# Design review of a minibinder against a DUF2147 domain-containing protein

The target was a DUF2147 domain-containing protein.

Target sequence: MRCKSAVLLVGLMVCSTVLRAQKSTLLGDWREPTGSVLRIGYCGTEVCMKIISVSAHAPATVDIHNLNPGQRNRALCNLEIGSHFSLTDPTHASGGALYDPKSGRTYHGTMSVEGNDLKLRGYIGAPIFGKTETWHRVSEKIAVCASNGGR

Starting binder sequence: NEEELKALEEASVKLYQKKGRALAREVLKESKEEQKKLFKAVKLTLIAIIKALMKEAEKAEGKEKRLLEHQIDVAKEFFIDFHIVIKAAN

Structure prediction before any mutation:
């Protein structure tokens, strides 16, 4: 009587799951200085980010400062504000675009992770005019934006 | 106190953003050839200013360092709004 242990099969599946953890430390949820939370994830072979929680202190829930008047009524919730990032290594991404709803500006962007801090650098014109913002990793559950079409 | 200092720094940023936009509007009054020359001159001048401030900030500590870093920030904000206005008109 030689029953194959279900424990062995479960152990292998658990190990496989652990070995397939995220490839980049950039991925996950990050809180920006005014209190909103952004989710960084893959979008195809690139890295993108979207607003998943709008700060309670935000002056509006729509994109009121967009330089295009026709875009000013779009919701901030679930808005993609970072796109076209390419990973240069597990802790760095470059070549992206970063949209800032507070100003309506779009920056050329880079990102790097330092522990639980995300350093975002954005510039317009040349890199020397760039500014760096620090976001902090969110590890706890938070209330997130409703899916598109939520009422 | 810290709250008052932050408020003054924010007001200063907004002032220099306005100055950047105002300079852009003056530049736009010139011919296209002159606009290119002036844009390049403003850009190179601001790069030189920022590099000089960064060198001084490396040597500084405490309140002096904070002031120099703020001056770097407003120089960047000035150029950013200058650049945006010029590029939007072209």
């Amino acid at each position: 009587m030689r029953c194959k242990s279900a424990v062995l099969l479960v152990g292998l599946m658990v190990c496989s799951t652990v070995l397939r953890a995220q490839k980049s430390t950039l991925l996950g949820d990050w809180r920006e200085p005014t209190g909103s939370v952004l989710r960084i994830g893959y979008c195809g072979t690139e890295v993108c980010m979207k607003i998943i929680s709008v700060s309670a202190h935000a002056p509006a829930t729509v994109d009121i400062h967009n330089l295009n008047p026709g875009q000013r009524n779009r919701a901030l919730c679930n808005l993609e504000i970072g796109s076209h990032f390419s990973l240069t290594d597990p802790t760095h991404a470059s070549g992206g675009a970063l949209y800032d709803p507070k100003s309506g500006r779009t920056y050329h962007g880079t990102m790097s992770v330092e522990g639980n801090d995300l350093k975002l650098r954005g510039y317009i014109g040349a890199p020397i005019f760039g500014k760096t913002e620090t976001w902090h990793r969110v590890s706890e559950k938070i209330a997130v934006c409703a899916s598109n079409g939520g009422r | 106190n810290e709250e008052e200092l932050k408020a003054l720094e924010e007001a200063s940023v907004k002032l220099y953003q306005k100055k950047g936009r105002a300079l852009a509007r003056e530049v736009l009054k010139e011919s296209k050839e002159e606009q290119k020359k002036l844009f390049k001159a403003v850009k190179l001048t601001l790069i030189a200013i920022i590099k000089a401030l960064m060198k001084e900030a490396e040597k500084a500590e405490g309140k002096e360092k904070r002031l120099l870093e703020h001056q770097i920030d407003v120089a960047k904000e000035f150029f950013i709004d200058f650049h945006i206005v010029i590029k939007a008109a072209n």

Every structure and outcome here reflects a computed view of the interface, not a laboratory measurement.

Step 1. When M54R and K76N were made in the starting binder, the first baseline, predicted binding fell sharply. M54, on binder helix 2, had made no lasting contact with the target. K76, on helix 3, had rested against target F129 and hydrogen-bonded to the backbone of target G130, while lying near the like charge of target R121. The variant could not be placed reliably on the target, so there were no new contacts to explain the loss.

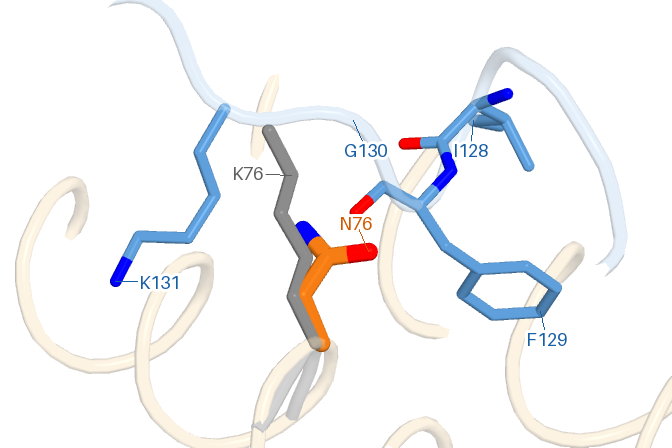
K76N overlaid on the earlier design's pose, with the old side chain in gray, the new one in orange, and target I128, F129, G130 and K131 in blue. Here and below, any dashes link polar atoms that lie close in one sampled model; the text counts only contacts that most of the models share.

Step 2. For the binder in complex with the target, K76Q with I80L was predicted to be a strongly affinity-reducing change. Glutamine removed the charge at position 76, and leucine moved the branch point of a helix 3 side chain that had leaned on target R105. No dependable binding mode emerged, and the two effects could not be separated.

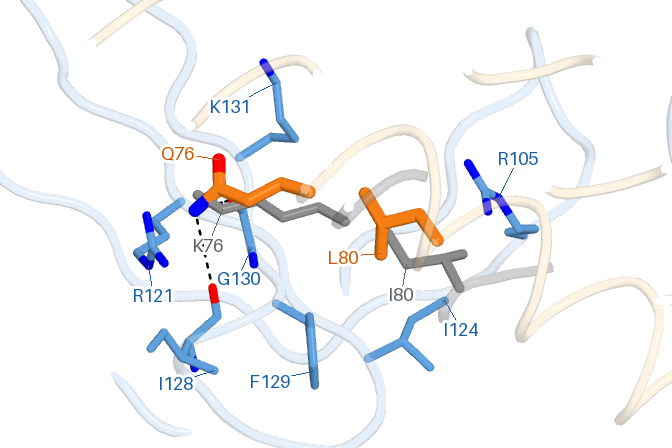
K76Q and I80L, shown with target R105, R121, I124, F129 and G130.

Step 3. Had K43Y and L46Y been adopted, the target would have been held more weakly, according to the prediction. Both helix 2 residues had lain against target F129. The tyrosines kept that contact, and Y43 also reached target A126, so the contacts did not explain the decline. Bulky rings with polar tips may simply have fitted this nonpolar loop less well.

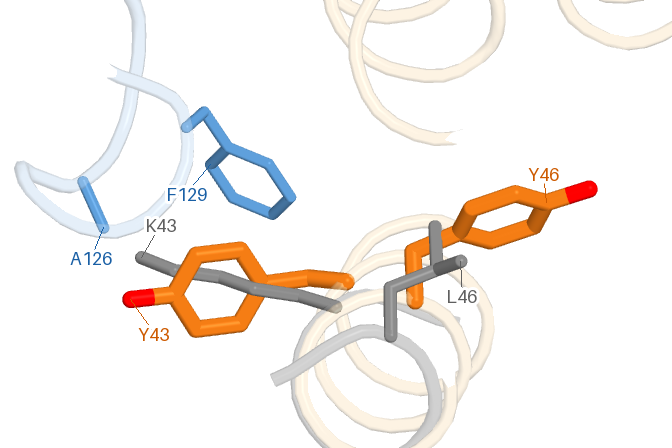
K43Y and L46Y beside target A126 and F129.

Step 4. Under K76Q and F79L, computed affinity for the target dropped steeply. Binder K76 and F79 had both touched target F129, and the variant had no trustworthy placement. Trading an aromatic ring for the smaller leucine may have left F129 less well covered, although K76Q was shared with step 2 and could have contributed to both losses.

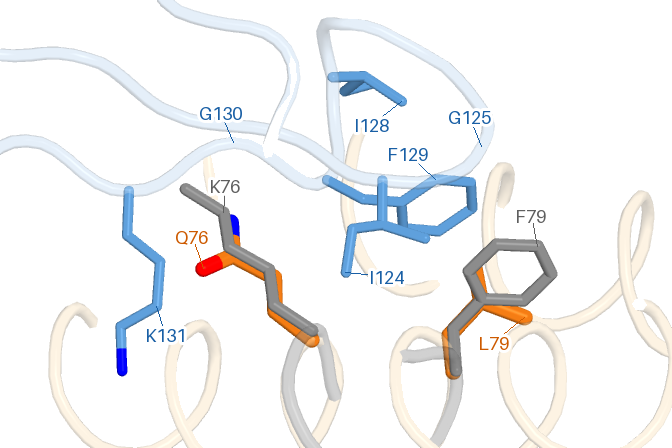
K76Q and F79L on the earlier design's pose, with target I124, G125, F129 and G130.

Step 5. The variant with I50M and K76N seemed, as modelled, to bind more strongly than the baseline, and replaced it. M50, on helix 2, covered target I128 and F129 as isoleucine had. N76 kept the hydrogen bond to the target G130 backbone without putting a positive charge near target R121. Binder M54 now met target I128 and binder I80 met target F129, while binder K43 eased away from F129, and I47 and K51 from I128. A flexible methionine and reduced repulsion plausibly let the loop settle differently. Neither substitution could be credited alone, and step 1 had shown that K76N did not guarantee a gain.

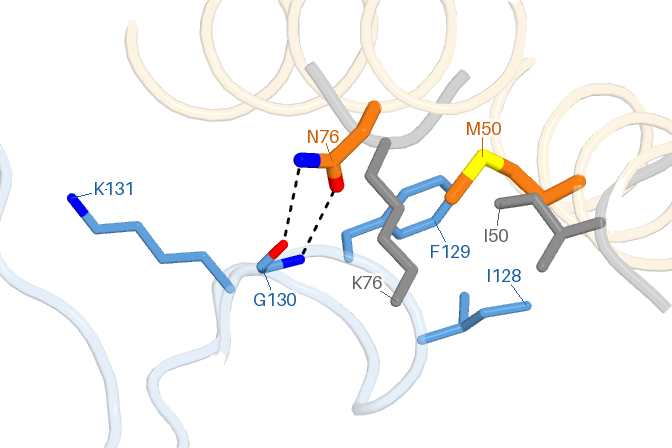
I50M and K76N, shown with target I128, F129, G130 and K131.

Step 6. When K43M and D81E were made in this new baseline, predicted binding went down. M43 settled against target F129, which the lysine had only grazed, and E81 on helix 3 kept the aspartate's salt bridge to target R105. However, binder E77 gave up R105 and paired with target K131, and binder I80 lost its hold on R105 and F129. The longer acid may have disturbed the arrangement around the arginine.

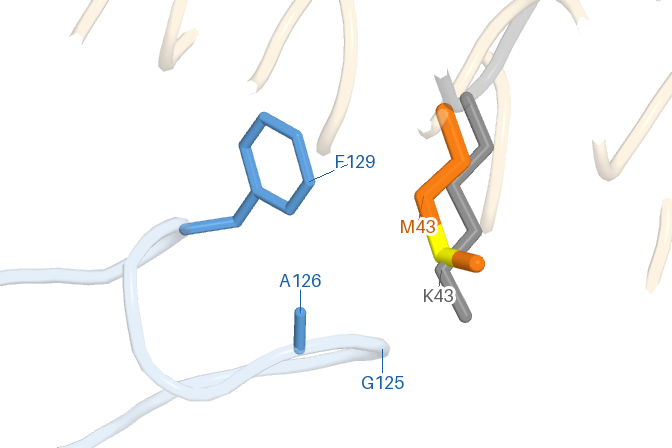
K43M beside target G125, A126 and F129.

Step 7. In the modelled complex, M54E with I80L was a severely affinity-reducing change. M54 had contacted target I128, and I80 had spanned target R105, I124 and F129. The variant's position on the target was uncertain. A charge beside the nonpolar I128 might have been costly, but I80L had now appeared in two large losses, suggesting that isoleucine's shape mattered.

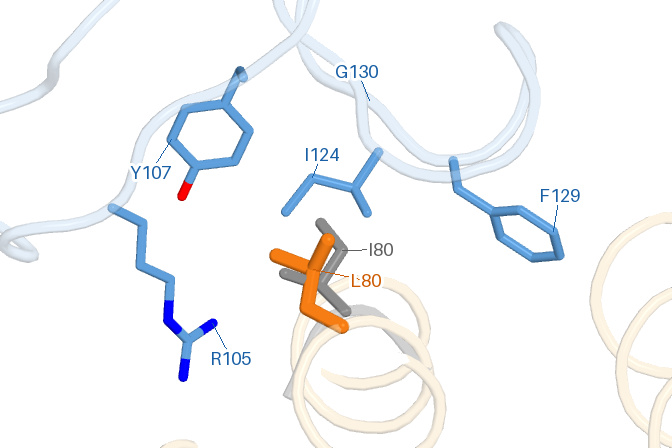
I80L among target R105, Y107, I124, F129 and G130.

Step 8. Had K43R and I80P been adopted, the predicted hold on the target would have been far weaker. K43 had only brushed the target loop at G125, A126 and F129, whereas I80 had sat at the center of the interface. No reliable complex was obtained. Proline was the likelier cause, since it lacks the backbone hydrogen that a helix needs and could have distorted helix 3.

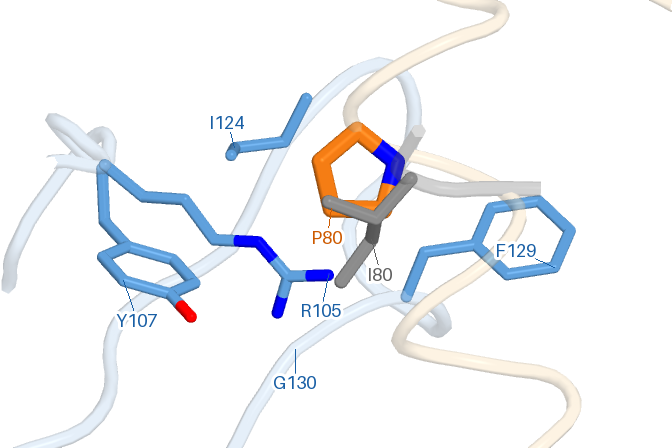
I80P on the earlier design's pose, with target R105, Y107, I124 and F129.

Step 9. Under E34T and E56K, predicted affinity went up, and both substitutions entered the baseline. Neither helix 2 position was in sustained contact with the target before or after, so the interface offered no explanation. The pair made the binder's net charge more positive and may have acted through its fold or through longer-range electrostatics.

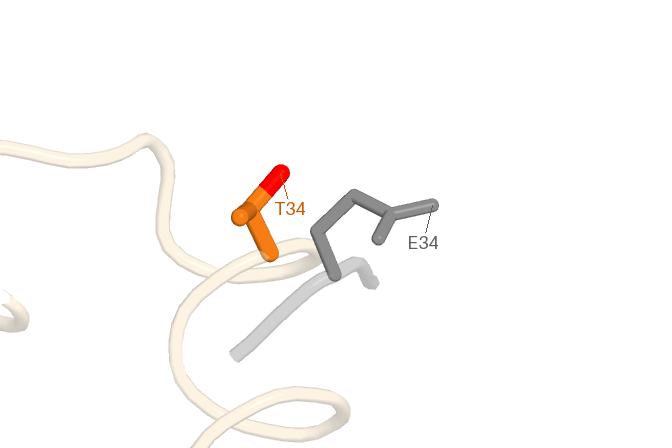
E34T, with no target residue near enough to be drawn.

Step 10. The variant with K43L, E77D and I84M appeared in the prediction to bind much less strongly than the baseline. L43 made fuller contact with target F129 than lysine had, and M84 on helix 3 stayed against target R105, as isoleucine had. The shorter D77 paired with target K131 instead of R105, and binder I80 also came away from R105. As in step 6, a looser grip on that arginine may have outweighed added contact at position 43.

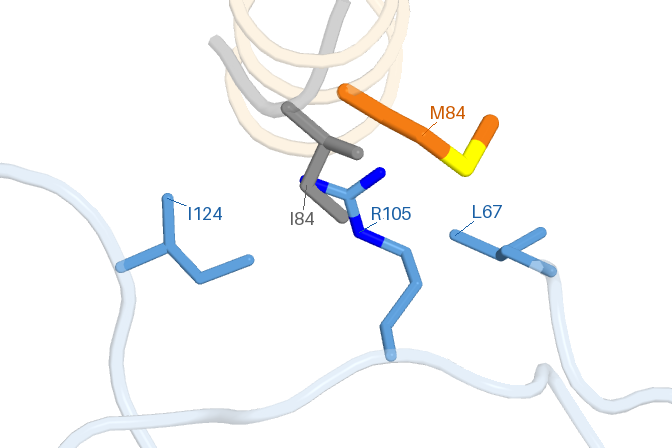
I84M beside target L67, R105 and I124.

Step 11. When K43L and M50V were made, computed binding fell a long way. L43, like the lysine, only skimmed the target loop. V50 still reached target I128 but no longer F129, and binder I80 lost F129 too. New contacts from binder K51 to target I128 and from binder D73 to target K131, the latter a salt bridge, did not compensate. Valine was probably too short to help enclose the F129 ring.

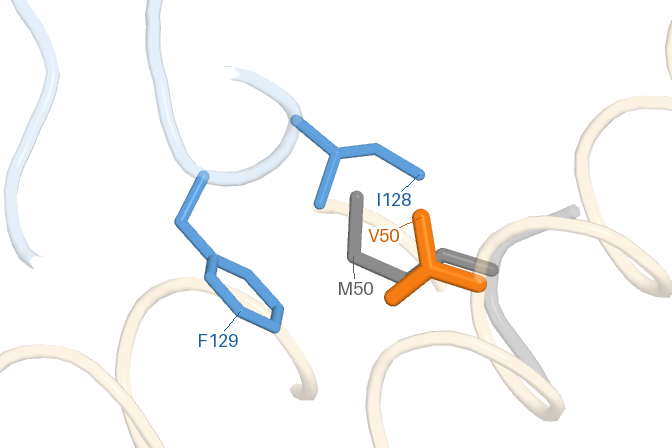
M50V beside target I128 and F129.

Step 12. For the bound complex, the combination of K43Y, M50V and D81Y was predicted to reduce affinity greatly. It put a ring at the marginal position 43, shortened the side chain covering target I128 and F129, and removed an acid that had paired with target R105. Both the nonpolar and the charged contacts may have suffered, but the variant had no credible docked arrangement in which to check this.

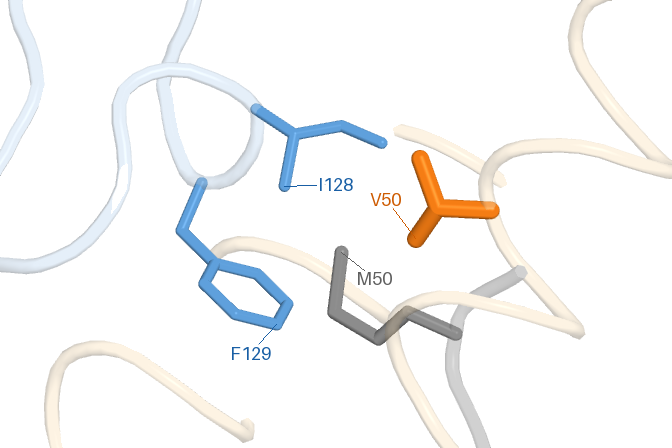
M50V, shown with target I128 and F129.

Step 13. With F39H, M54R and V74Q adopted, the target was expected to be held more tightly, and this variant became the baseline. Positions 39 on helix 2 and 74 on helix 3 had no persistent target contact in either form. Where M54 had rested on target I128, R54 hydrogen-bonded to that residue's backbone, despite lying near the positive target R121. Binder N76 lost contact with target F129. The new hydrogen bond was a plausible source of the gain, but it was not tested alone. M54R had also been part of the loss in step 1, so its value probably depended on the rest of the binder, perhaps on M50.

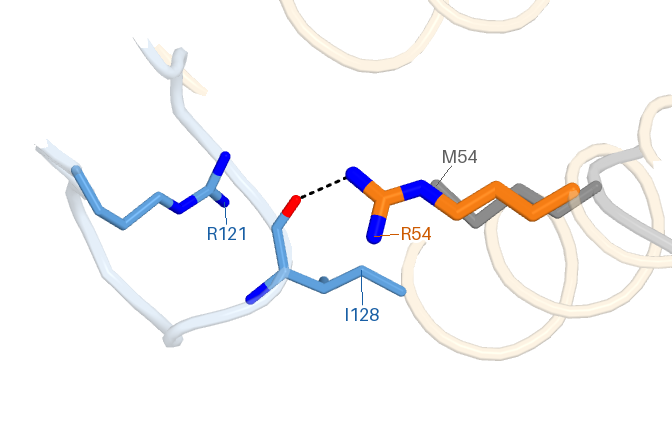
M54R beside target R121 and I128.

Step 14. Under K43R and L46N, modelled affinity declined sharply. K43 had been at the fringe of the interface, while L46 had pressed against target F129. The variant found no well-defined position on the target. A short, polar asparagine would be a poor partner for that ring, although a contribution from K43R could not be excluded.

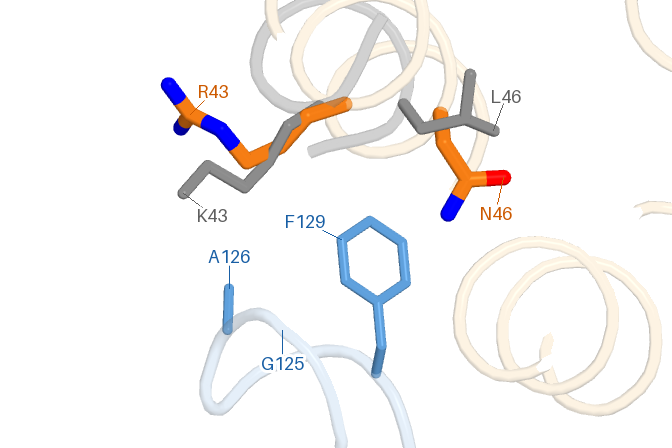
K43R and L46N on the earlier design's pose, with target G125, A126 and F129.

Step 15. The variant with K51M, F79V and I80L seemed, by computation, to bind far less strongly than the baseline. K51 on helix 2 had scarcely reached target I128, but F79 and I80 had both lined target F129, and I80 had also met target R105 and I124. The new complex was too uncertain to interpret. Shrinking one central side chain while reshaping its neighbor probably spoiled the fit, in line with steps 2, 4 and 7.

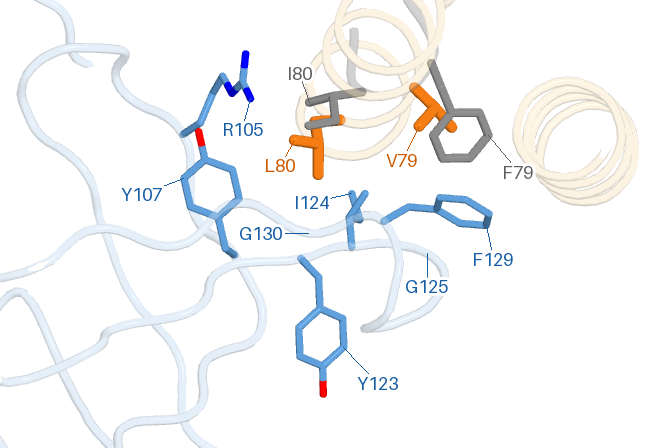
F79V and I80L among target R105, Y107, I124 and F129.

Step 16. When R54A and E77Q were made, predicted binding dropped heavily. Alanine could not supply the side-chain hydrogen bond that R54 had made to the target I128 backbone, and neutral glutamine could not reproduce the salt bridge from E77 to target R105. Either loss could have mattered, and no reliable structure was available to distinguish them.

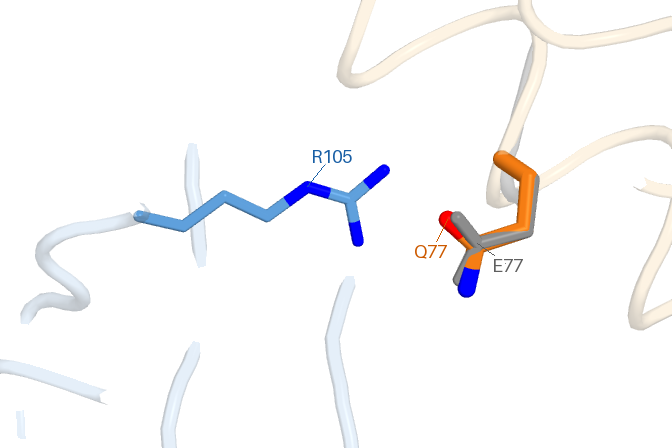
E77Q on the earlier design's pose, with target R105.

Step 17. For the binder on its target, M50Y, N76K and I80P together were computed to be a strongly affinity-reducing change. Tyrosine replaced the flexible methionine against target I128 and F129, lysine restored a positive charge at the position bonded to target G130, and proline again interrupted helix 3. The variant could not be docked convincingly. As in step 8, the proline was a reasonable suspect but was not isolated.

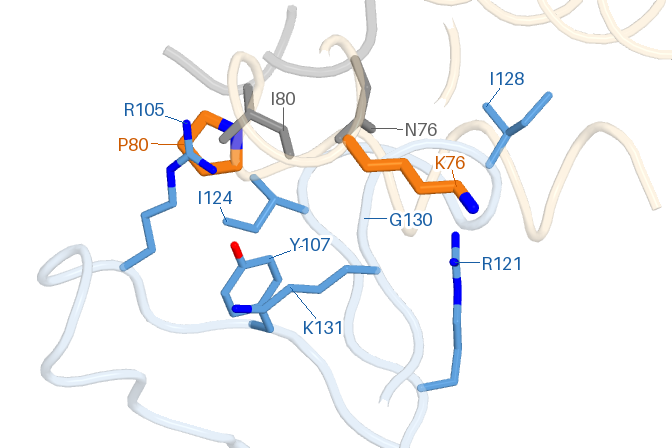
N76K and I80P on the earlier design's pose, with target R105, R121, I124 and G130.

Step 18. Had K43L and D81Q been adopted, the target would have been held much more weakly, as modelled. L43 closed in on target F129, but Q81 lost the salt bridge to target R105 and made no stable contact in its place, and binder I80 also left R105. Binder D73 and E77 gained salt bridges to target K131, and binder N76 touched F129 again. These additions did not offset the loss, which again suggested that K131 was a poor substitute for full engagement of R105.

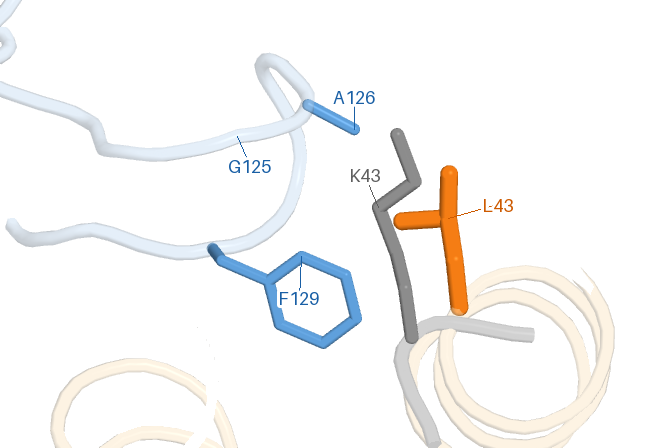
K43L beside target G125, A126 and F129.

The best design was the baseline set in step 13, which carried E34T, F39H, I50M, M54R, E56K, V74Q and K76N. It was predicted to bind far better than the starting binder, and its interface was modelled with confidence.

Final binder sequence: NEEELKALEEASVKLYQKKGRALAREVLKESKETQKKLHKAVKLTLIAIMKALRKKAEKAEGKEKRLLEHQIDQANEFFIDFHIVIKAAN

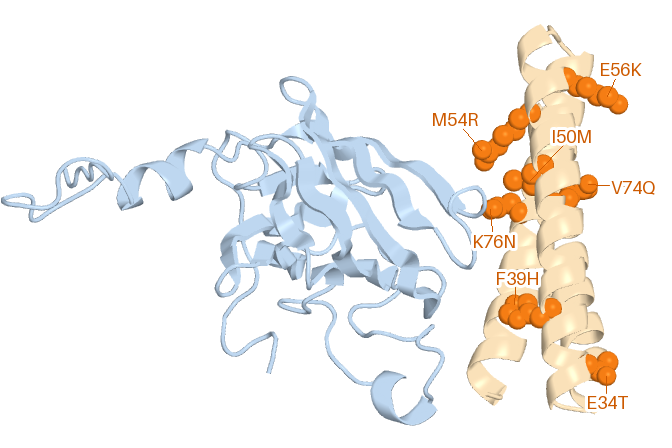
The whole final complex, with the target in pale blue, the binder in pale orange, and the side chains that differ from the start as orange spheres.

The predictions favored a binder that enclosed the target's nonpolar loop, especially F129. Binder L46, I47, M50, F79 and I80 surrounded that ring, M50 also covered target I128, and binder H83 and I84 extended the surface over target I124. Position 50 appeared to need a nonpolar side chain long enough to reach both I128 and F129. Leucine at 46, phenylalanine at 79 and isoleucine at 80 were best retained: every variant that altered them fared worse, although always alongside other substitutions.

The predictions also favored holding target R105 between the acids E77 and D81, with I80 and I84 against its side chain. Hydrogen-bond donors completed the interface, with binder N76 reaching the target G130 backbone and binder R54 the target I128 backbone, a pairing that did well only once M50 and other substitutions were present. Disfavored changes included proline in helix 3, smaller or more polar side chains in place of those enclosing F129, and neutralizing or resizing the acids at 77 and 81. Extra contact from binder position 43 and new salt bridges to target K131 never came with a predicted gain.